Designing a minibinder for a YokE-like PH domain

The target is the YokE-like PH domain-containing protein of Treponema parvum.

Target sequence: MEAGQQRDIKQFYKDFSDKVKDIVVSLEFVSLEAEPCVFEALNLKKNASGQLWGLLVFCSKNIYFYVVPYESSVNIILRRTFGGKRVQEQLLNITELDSLEFKKPPKKWYDFLFYTGFGKIDMEFYDKQGNKMTVHVSTQHKADIVLEKIAAVKTVDV

Starting binder sequence: MSERARRLLAELLSALRAARGGSKAVRERVLKKAVFAASDAWVSYKISKDDYREVHGLIQEEYDQ

A model of the two together, with the target as the first chain:
Amino acid sequence: MEAGQQRDIKQFYKDFSDKVKDIVVSLEFVSLEAEPCVFEALNLKKNASGQLWGLLVFCSKNIYFYVVPYESSVNIILRRTFGGKRVQEQLLNITELDSLEFKKPPKKWYDFLFYTGFGKIDMEFYDKQGNKMTVHVSTQHKADIVLEKIAAVKTVDV
Amino acid sequence: MSERARRLLAELLSALRAARGGSKAVRERVLKKAVFAASDAWVSYKISKDDYREVHGLIQEEYDQ
Repeated sequence: MEAGQQRDIKQFYKDFSDKVKDIVVSLEFVSLEAEPCVFEALNLKKNASGQLWGLLVFCSKNIYFYVVPYESSVNIILRRTFGGKRVQEQLLNITELDSLEFKKPPKKWYDFLFYTGFGKIDMEFYDKQGNKMTVHVSTQHKADIVLEKIAAVKTVDV
Repeated sequence: MSERARRLLAELLSALRAARGGSKAVRERVLKKAVFAASDAWVSYKISKDDYREVHGLIQEEYDQ
């Protein structure tokens, strides 16, 4: 008999696919780090502490970045009392970015000292003025696994 | 919140509290590890989406003080 939690994630796949008119193939949980001007170019907002958590959603045709809003009943009370901000839902079709490219960042000697078990990839694109923009992406899985998920989506060819 | 989500939350909060006196880099690493553990629990059918949202919110609040 199927557990309710199993139906929950399958329902997310169906709901997201309907929302974007595409077919969800896989997901990757990520943290985005970039200069403020890059986030402004993407129209993305970090949380109050400077993190941007979300999902890379790999679909048949497109790749999306999706921020799942998070909140607890305690956070609701604290927000009402102290005026804190809630994390809002955000959605971006990143396959629409100009000259989108994903690659492994260059390795540094000090990477050994800061091994985290996370994957790291760089996402590069150009804004409307032709400026090269870079987002540093921390990934739940190793970079090679994530790059395989990306390769299954034809994002750079016509 | 389910019992599995409560046990996961307790573990993650303990890790964040233990890192409180550490460097910014250590505290951020522990937070990333905690958030990714919570998200993994959701996609591995161990907790619901609502439980994930609540766990994520509470560990973020712990990090924020």

All structures and binding outcomes here are computed predictions, and none has been measured.

1. Binder Tyr52, in the third helix, only grazes target Phe29 and Val68. Is swapping tyrosine 52 to phenylalanine beneficial, detrimental or neutral? It is predicted to be beneficial, and this variant becomes the current lead. The binder resettles, with Phe52 resting against both residues and binder Trp42 gaining target Tyr66 and Val68. Removing the hydroxyl probably suits this greasy patch.

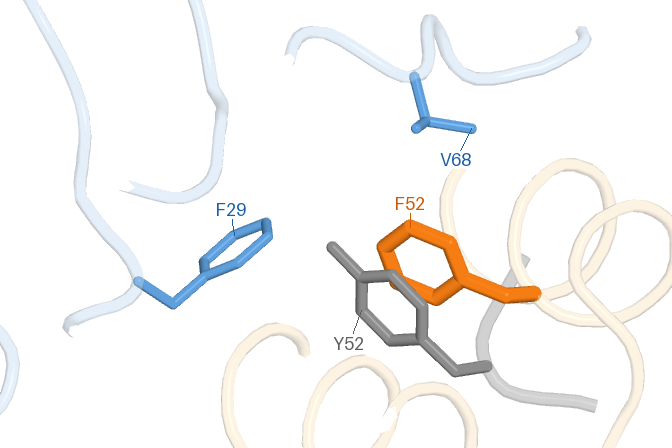
Tyrosine 52 to phenylalanine beside target Phe29 and Val68, with the old side chain gray, the new one orange and target residues blue. Dashes in these pictures mark polar contacts in a single prediction; the text follows the consensus of the predictions, so the two can differ.

2. Binder His56, in the third helix, lies against target Trp53 and Tyr70. After swapping histidine 56 to tyrosine, how well does the design bind? Probably about as well as the current lead. Tyrosine keeps both neighbors and hydrogen-bonds to target Asn47, but binder Lys49 and Arg53 lose contacts with target Glu89, perhaps canceling the gain.

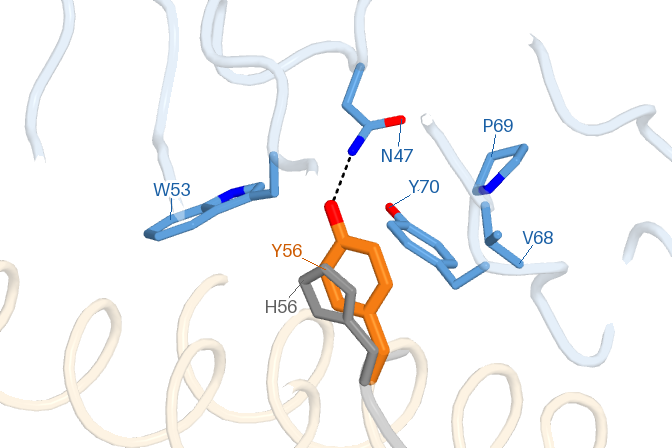
Histidine 56 to tyrosine near target Asn47, Trp53 and Tyr70.

3. Binder Glu61, late in the third helix, hydrogen-bonds to the side chain and backbone of target Ser73. Is it true that swapping glutamate 61 to tryptophan would impair recognition? Yes, predicted recognition suffers badly. Tryptophan meets target Leu78 instead, and the binder moves, pulling its Trp42 off target Tyr66 and Val68. An oily contact apparently cannot replace the carboxylate's hydrogen bonds.

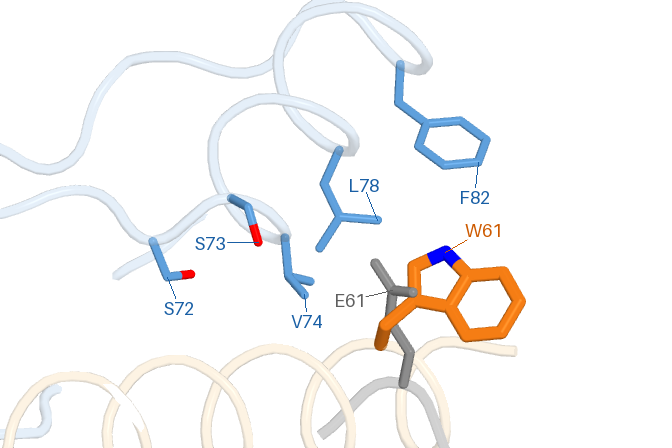
Glutamate 61 to tryptophan near target Ser73 and Leu78.

4. Binder Arg53, in the third helix, lies along target Val68 and Pro69, hydrogen-bonds to the backbone of Pro69 and Val87, and forms salt bridges with Glu71 and Glu89. Is swapping arginine 53 to tyrosine predicted to improve on the current lead? No, the two are roughly equal. Tyrosine leans on target Pro69 and Arg86 and hydrogen-bonds to Glu89. Its flat shape and polar tip may compensate for the lost bonds, and it removes a positive charge near Arg86.

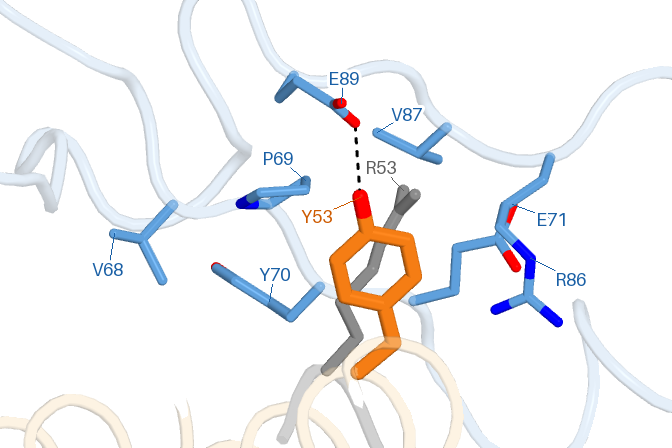
Arginine 53 to tyrosine among target Pro69, Glu71, Arg86 and Glu89.

5. Binder Val43, at the end of the second helix, nestles against target Ile9, Phe12 and Leu55. Is binding impaired by swapping valine 43 to leucine? No, it is predicted to be preserved. Leucine keeps only Leu55, while binder Trp42 picks up target Phe29, so the hydrophobic contact seems merely redistributed.

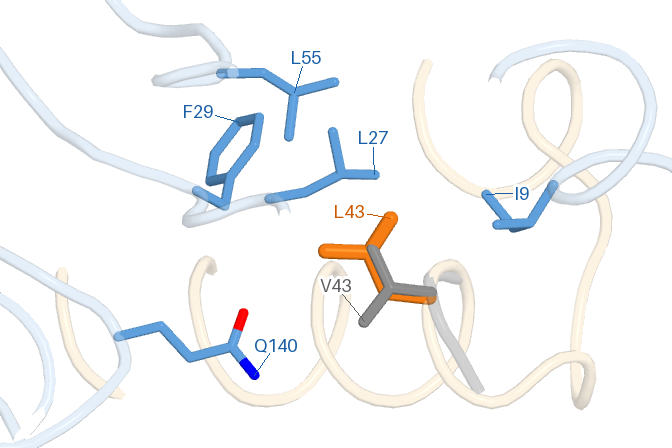
Valine 43 to leucine near target Ile9, Phe29 and Leu55, with the old binder overlaid on the new pose.

6. Binder Phe36, in the second helix, sits among target Phe29, Phe118, Thr139 and Gln140. How would swapping phenylalanine 36 to arginine change engagement with the target? It is predicted to weaken engagement severely, and no reliable bound arrangement emerges. A flexible, charged side chain is probably a poor substitute for a ring between aromatic neighbors.

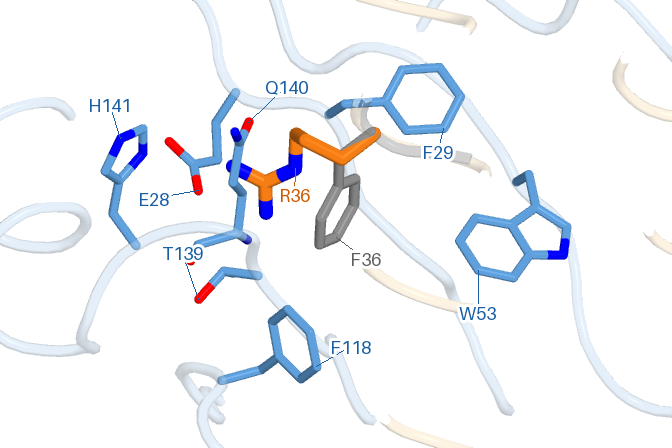
Phenylalanine 36 to arginine near target Phe29, Phe118 and Gln140, with the variant overlaid on the earlier design's pose.

7. The current lead still has binder Arg53, bonded to the target's loop backbone, Glu71 and Glu89. Is swapping arginine 53 to lysine beneficial, detrimental or neutral? It is predicted to be strongly detrimental. Lysine retains only target Pro69, and the binder is displaced. Since uncharged tyrosine is tolerated, a flat group that reaches hydrogen-bond partners seems to matter more than positive charge.

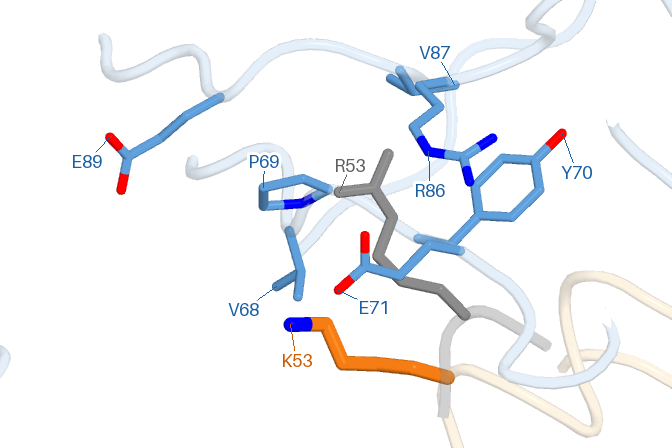
Arginine 53 to lysine among target Pro69, Glu71, Val87 and Glu89.

8. Binder Lys33, in the second helix, rests against target Phe118. After swapping lysine 33 to alanine, how well does the design bind? Probably far less well, and the modelled complex has no dependable arrangement. Lysine's long hydrocarbon stem may cover the ring as a methyl group cannot, though that contact hardly explains so large an effect.

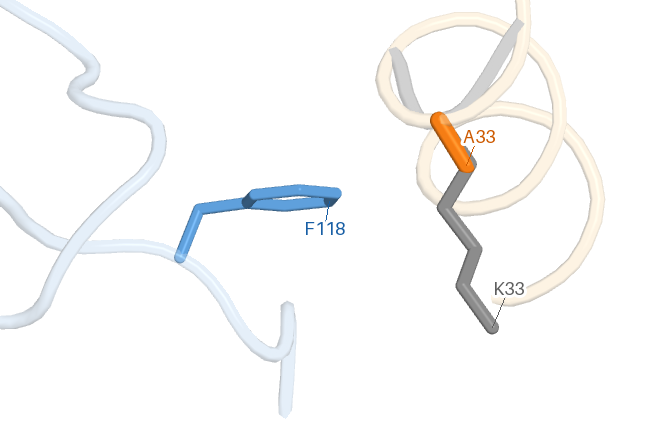
Lysine 33 to alanine beside target Phe118, with the variant overlaid on the earlier design's pose.

9. Binder Tyr45, in the loop between the second and third helices, touches target Arg7, Gln11 and Phe12 and hydrogen-bonds to Asp15. Is it true that swapping tyrosine 45 to methionine would impair recognition? Yes, recognition is predicted to decline. Methionine lies against target Gln6 and Ile9 instead. It has neither a ring for Phe12 nor a hydroxyl for Asp15, which likely accounts for the drop.

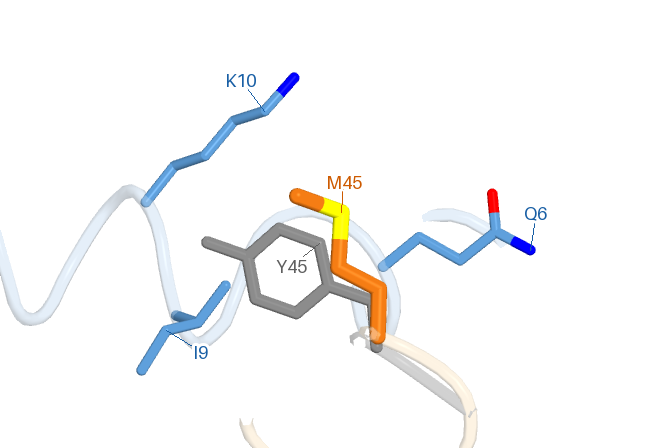
Tyrosine 45 to methionine near target Gln6, Ile9 and Lys10, with the old binder overlaid on the new pose.

10. Binder Glu61 remains hydrogen-bonded to target Ser73 in the current lead. Is swapping glutamate 61 to lysine predicted to be an improvement? No, it is a long step backward. Lysine touches target Val74, the bonds to Ser73 vanish, and the binder repositions. Like tryptophan, lysine cannot accept hydrogen bonds through its side chain, which suggests this site needs an acceptor.

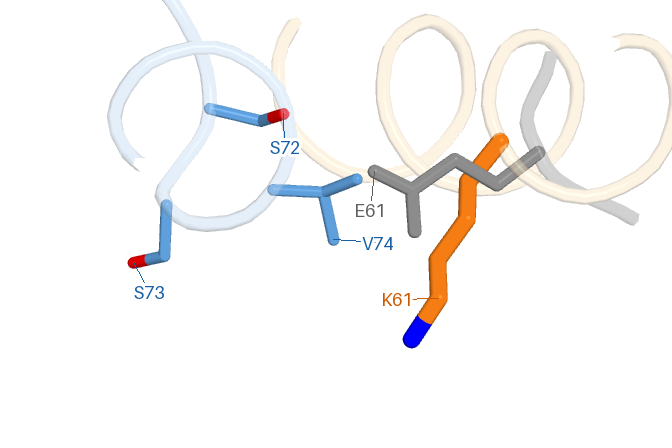
Glutamate 61 to lysine near target Ser72, Ser73 and Val74.

11. Binder Asp50, early in the third helix, just brushes target Arg86. Is binding impaired by swapping aspartate 50 to tyrosine? Yes, predicted binding falls sharply. Tyrosine finds no lasting partner, and the binder settles differently, its Trp42 losing target Phe12 and Tyr66. A negative charge near Arg86 may matter more than the faint contact suggests.

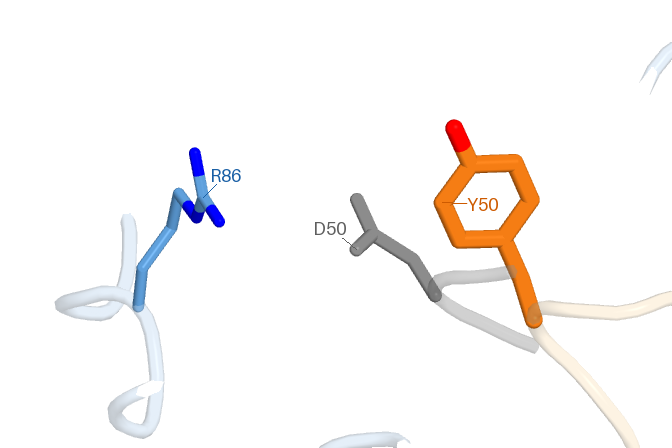
Aspartate 50 to tyrosine near target Arg86.

12. Binder Gly57, in the third helix, makes glancing contact with target Tyr70 and Glu71. How would swapping glycine 57 to valine change engagement? It is predicted to weaken engagement greatly. Valine presses on target Tyr70 and Lys85, while binder Trp42 leaves target Tyr66 and Val68. The branched side chain probably wedges the helix out of a close fit.

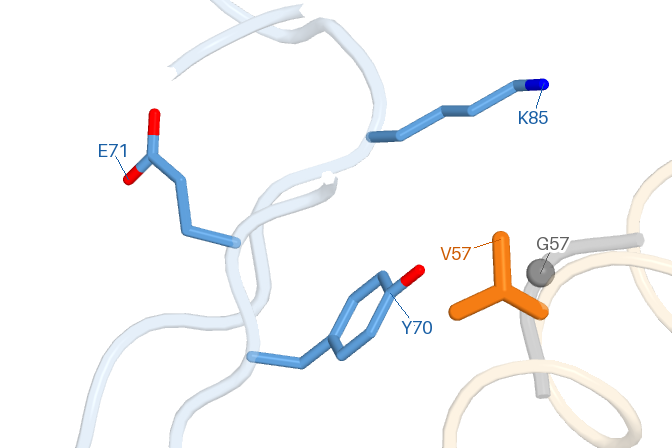
Glycine 57 to valine near target Tyr70, Glu71 and Lys85.

13. Binder Ser39, in the second helix, lies against target Phe29. Is swapping serine 39 to leucine beneficial, detrimental or neutral? It is predicted to be beneficial, so this variant, which also carries Phe52, becomes the current lead. Leucine touches the same ring and probably covers it better than a small polar side chain does. The gain comes even though binder Arg53 loses its salt bridges to target Glu71 and Glu89.

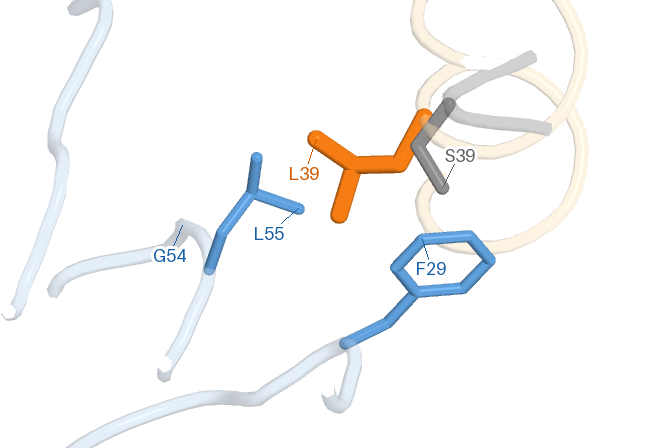
Serine 39 to leucine near target Phe29, Gly54 and Leu55.

14. Binder Phe36 now touches target Phe29, Val30, Trp53, Phe118, Thr139 and Gln140. After swapping phenylalanine 36 to tyrosine, how well does the design bind? Probably about as well as the current lead. Tyrosine keeps all those neighbors and adds a hydrogen bond to the backbone of target Ser138. Set beside the arginine variant, this suggests that the ring does the work.

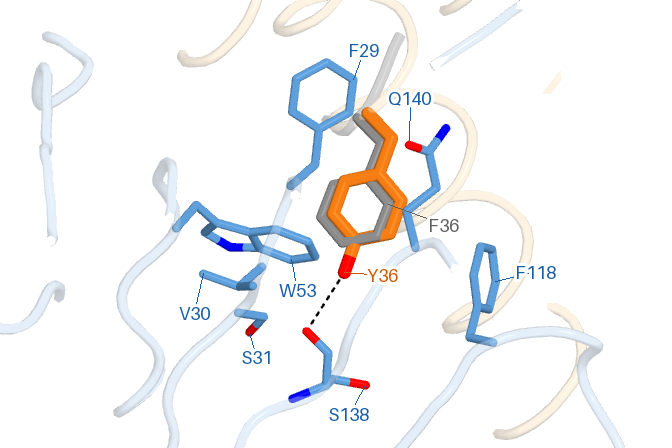
Phenylalanine 36 to tyrosine among target Phe29, Trp53, Phe118 and Ser138.

15. Binder Asp40, in the second helix, also borders target Phe29. Is it true that swapping aspartate 40 to glutamate would impair recognition? No, predicted recognition stays steady. Glutamate keeps the same charge and the same contact, and its extra length appears to find nothing new.

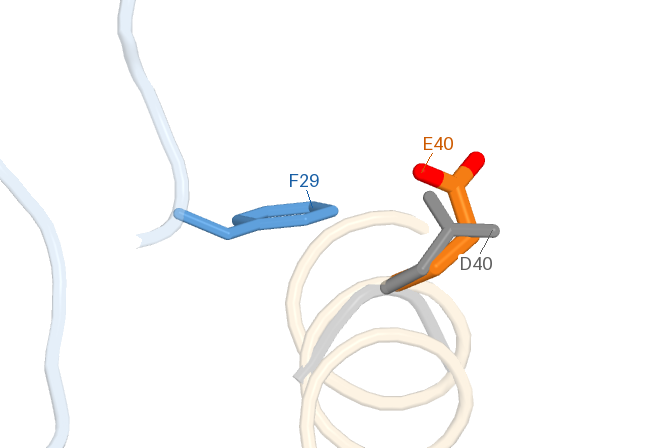
Aspartate 40 to glutamate beside target Phe29.

16. In the current lead, binder Asp50 forms a salt bridge with target Arg86. Is swapping aspartate 50 to glutamate predicted to be an improvement? No, it comes out about level. Glutamate keeps the bridge and lies along the arginine. Together with the tyrosine variant, this points to a preference for an acid of either length.

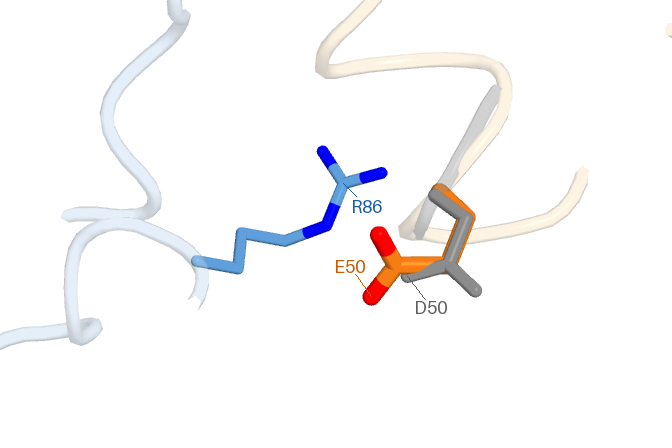
Aspartate 50 to glutamate beside target Arg86.

17. Binder Glu54, in the third helix, has no persistent contact with the target. Is binding impaired by swapping glutamate 54 to asparagine? No, it is expected to hold. Asparagine finds no partner either, so the charge here probably contributes little.

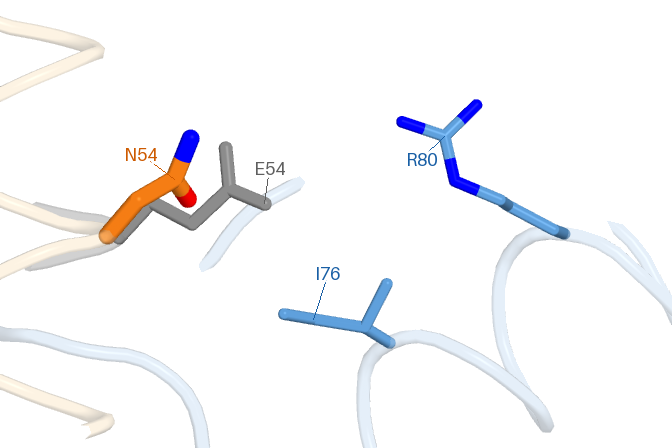
Glutamate 54 to asparagine, with target Ile76 and Arg80.

18. Binder Arg29, in the second helix, rests on target Thr116 and Phe118. How would swapping arginine 29 to lysine change engagement? Predicted engagement is essentially unchanged. Lysine keeps Thr116 but lets go of Phe118, perhaps at little cost because other binder residues also cover that ring.

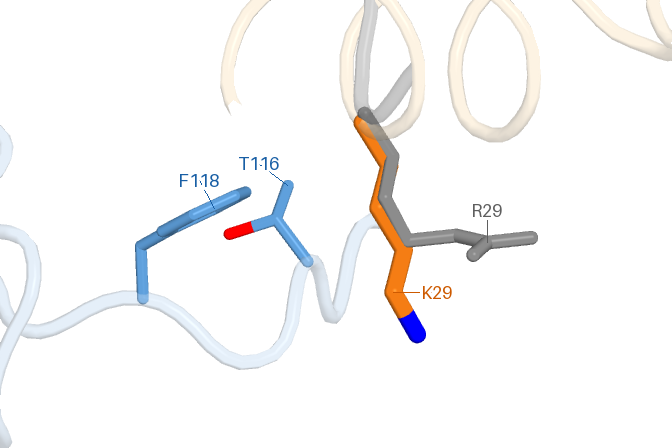
Arginine 29 to lysine near target Thr116 and Phe118.

19. Binder Leu58, in the third helix, only skims target Ser73. Is swapping leucine 58 to histidine beneficial, detrimental or neutral? It is predicted to be neutral. Histidine makes the same faint contact, suggesting that this position lies at the fringe of the interface.

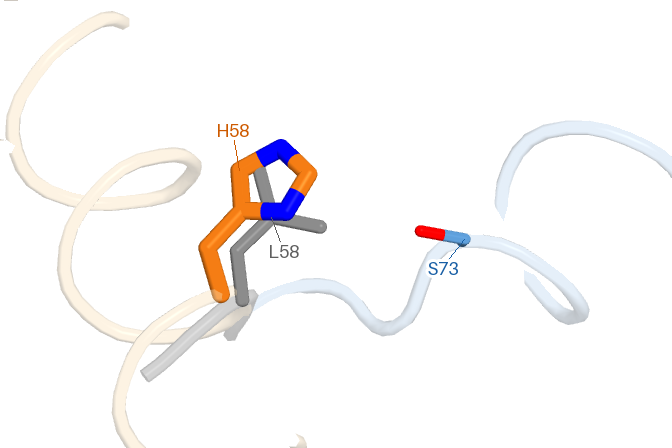
Leucine 58 to histidine beside target Ser73.

The best design overall is variant 13, which carries tyrosine 52 to phenylalanine and serine 39 to leucine. Its modelled interface is confident, and it is predicted to bind far better than the starting design.

Final binder sequence: MSERARRLLAELLSALRAARGGSKAVRERVLKKAVFAALDAWVSYKISKDDFREVHGLIQEEYDQ

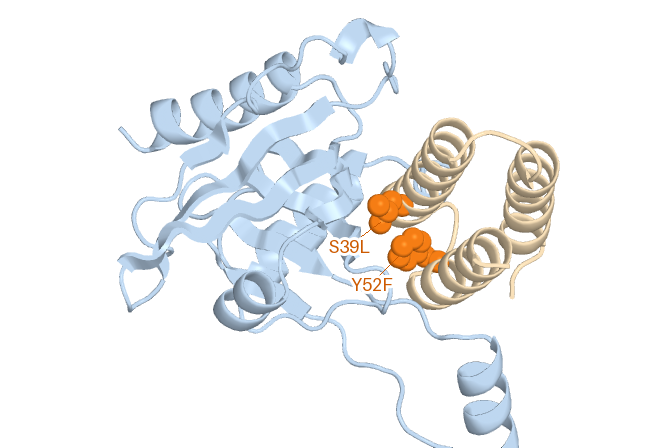
The final complex, with the target pale blue, the binder pale orange and the side chains changed from the start as orange spheres.

The predictions favor a binder that covers the target's hydrophobic face with nonpolar side chains: leucine at binder position 39 against target Phe29, phenylalanine at 52 against target Val68, and phenylalanine or tyrosine at 36 between target Phe29 and Phe118. Valine or leucine serves at 43. Binder Trp42 is never swapped, but its contact with target Tyr66 disappears in every much poorer variant that still has a clear pose.

Around this core, the predictions favor binder Tyr45 reaching target Phe12 and Asp15, the long side chain of binder Lys33 on target Phe118, an acid at 50 facing target Arg86, and binder Glu61 accepting hydrogen bonds from target Ser73. Binder position 53 suits arginine or tyrosine, and 57 appears to need glycine's small size. Positions 29, 40, 54, 56 and 58 tolerate the swaps tried without predicted gain.

The predictions argue against replacing the rings at binder positions 36 and 45 with flexible chains, shortening Lys33, adding bulk at 57, giving up the acids at 50 and 61, or treating lysine as a stand-in for Arg53.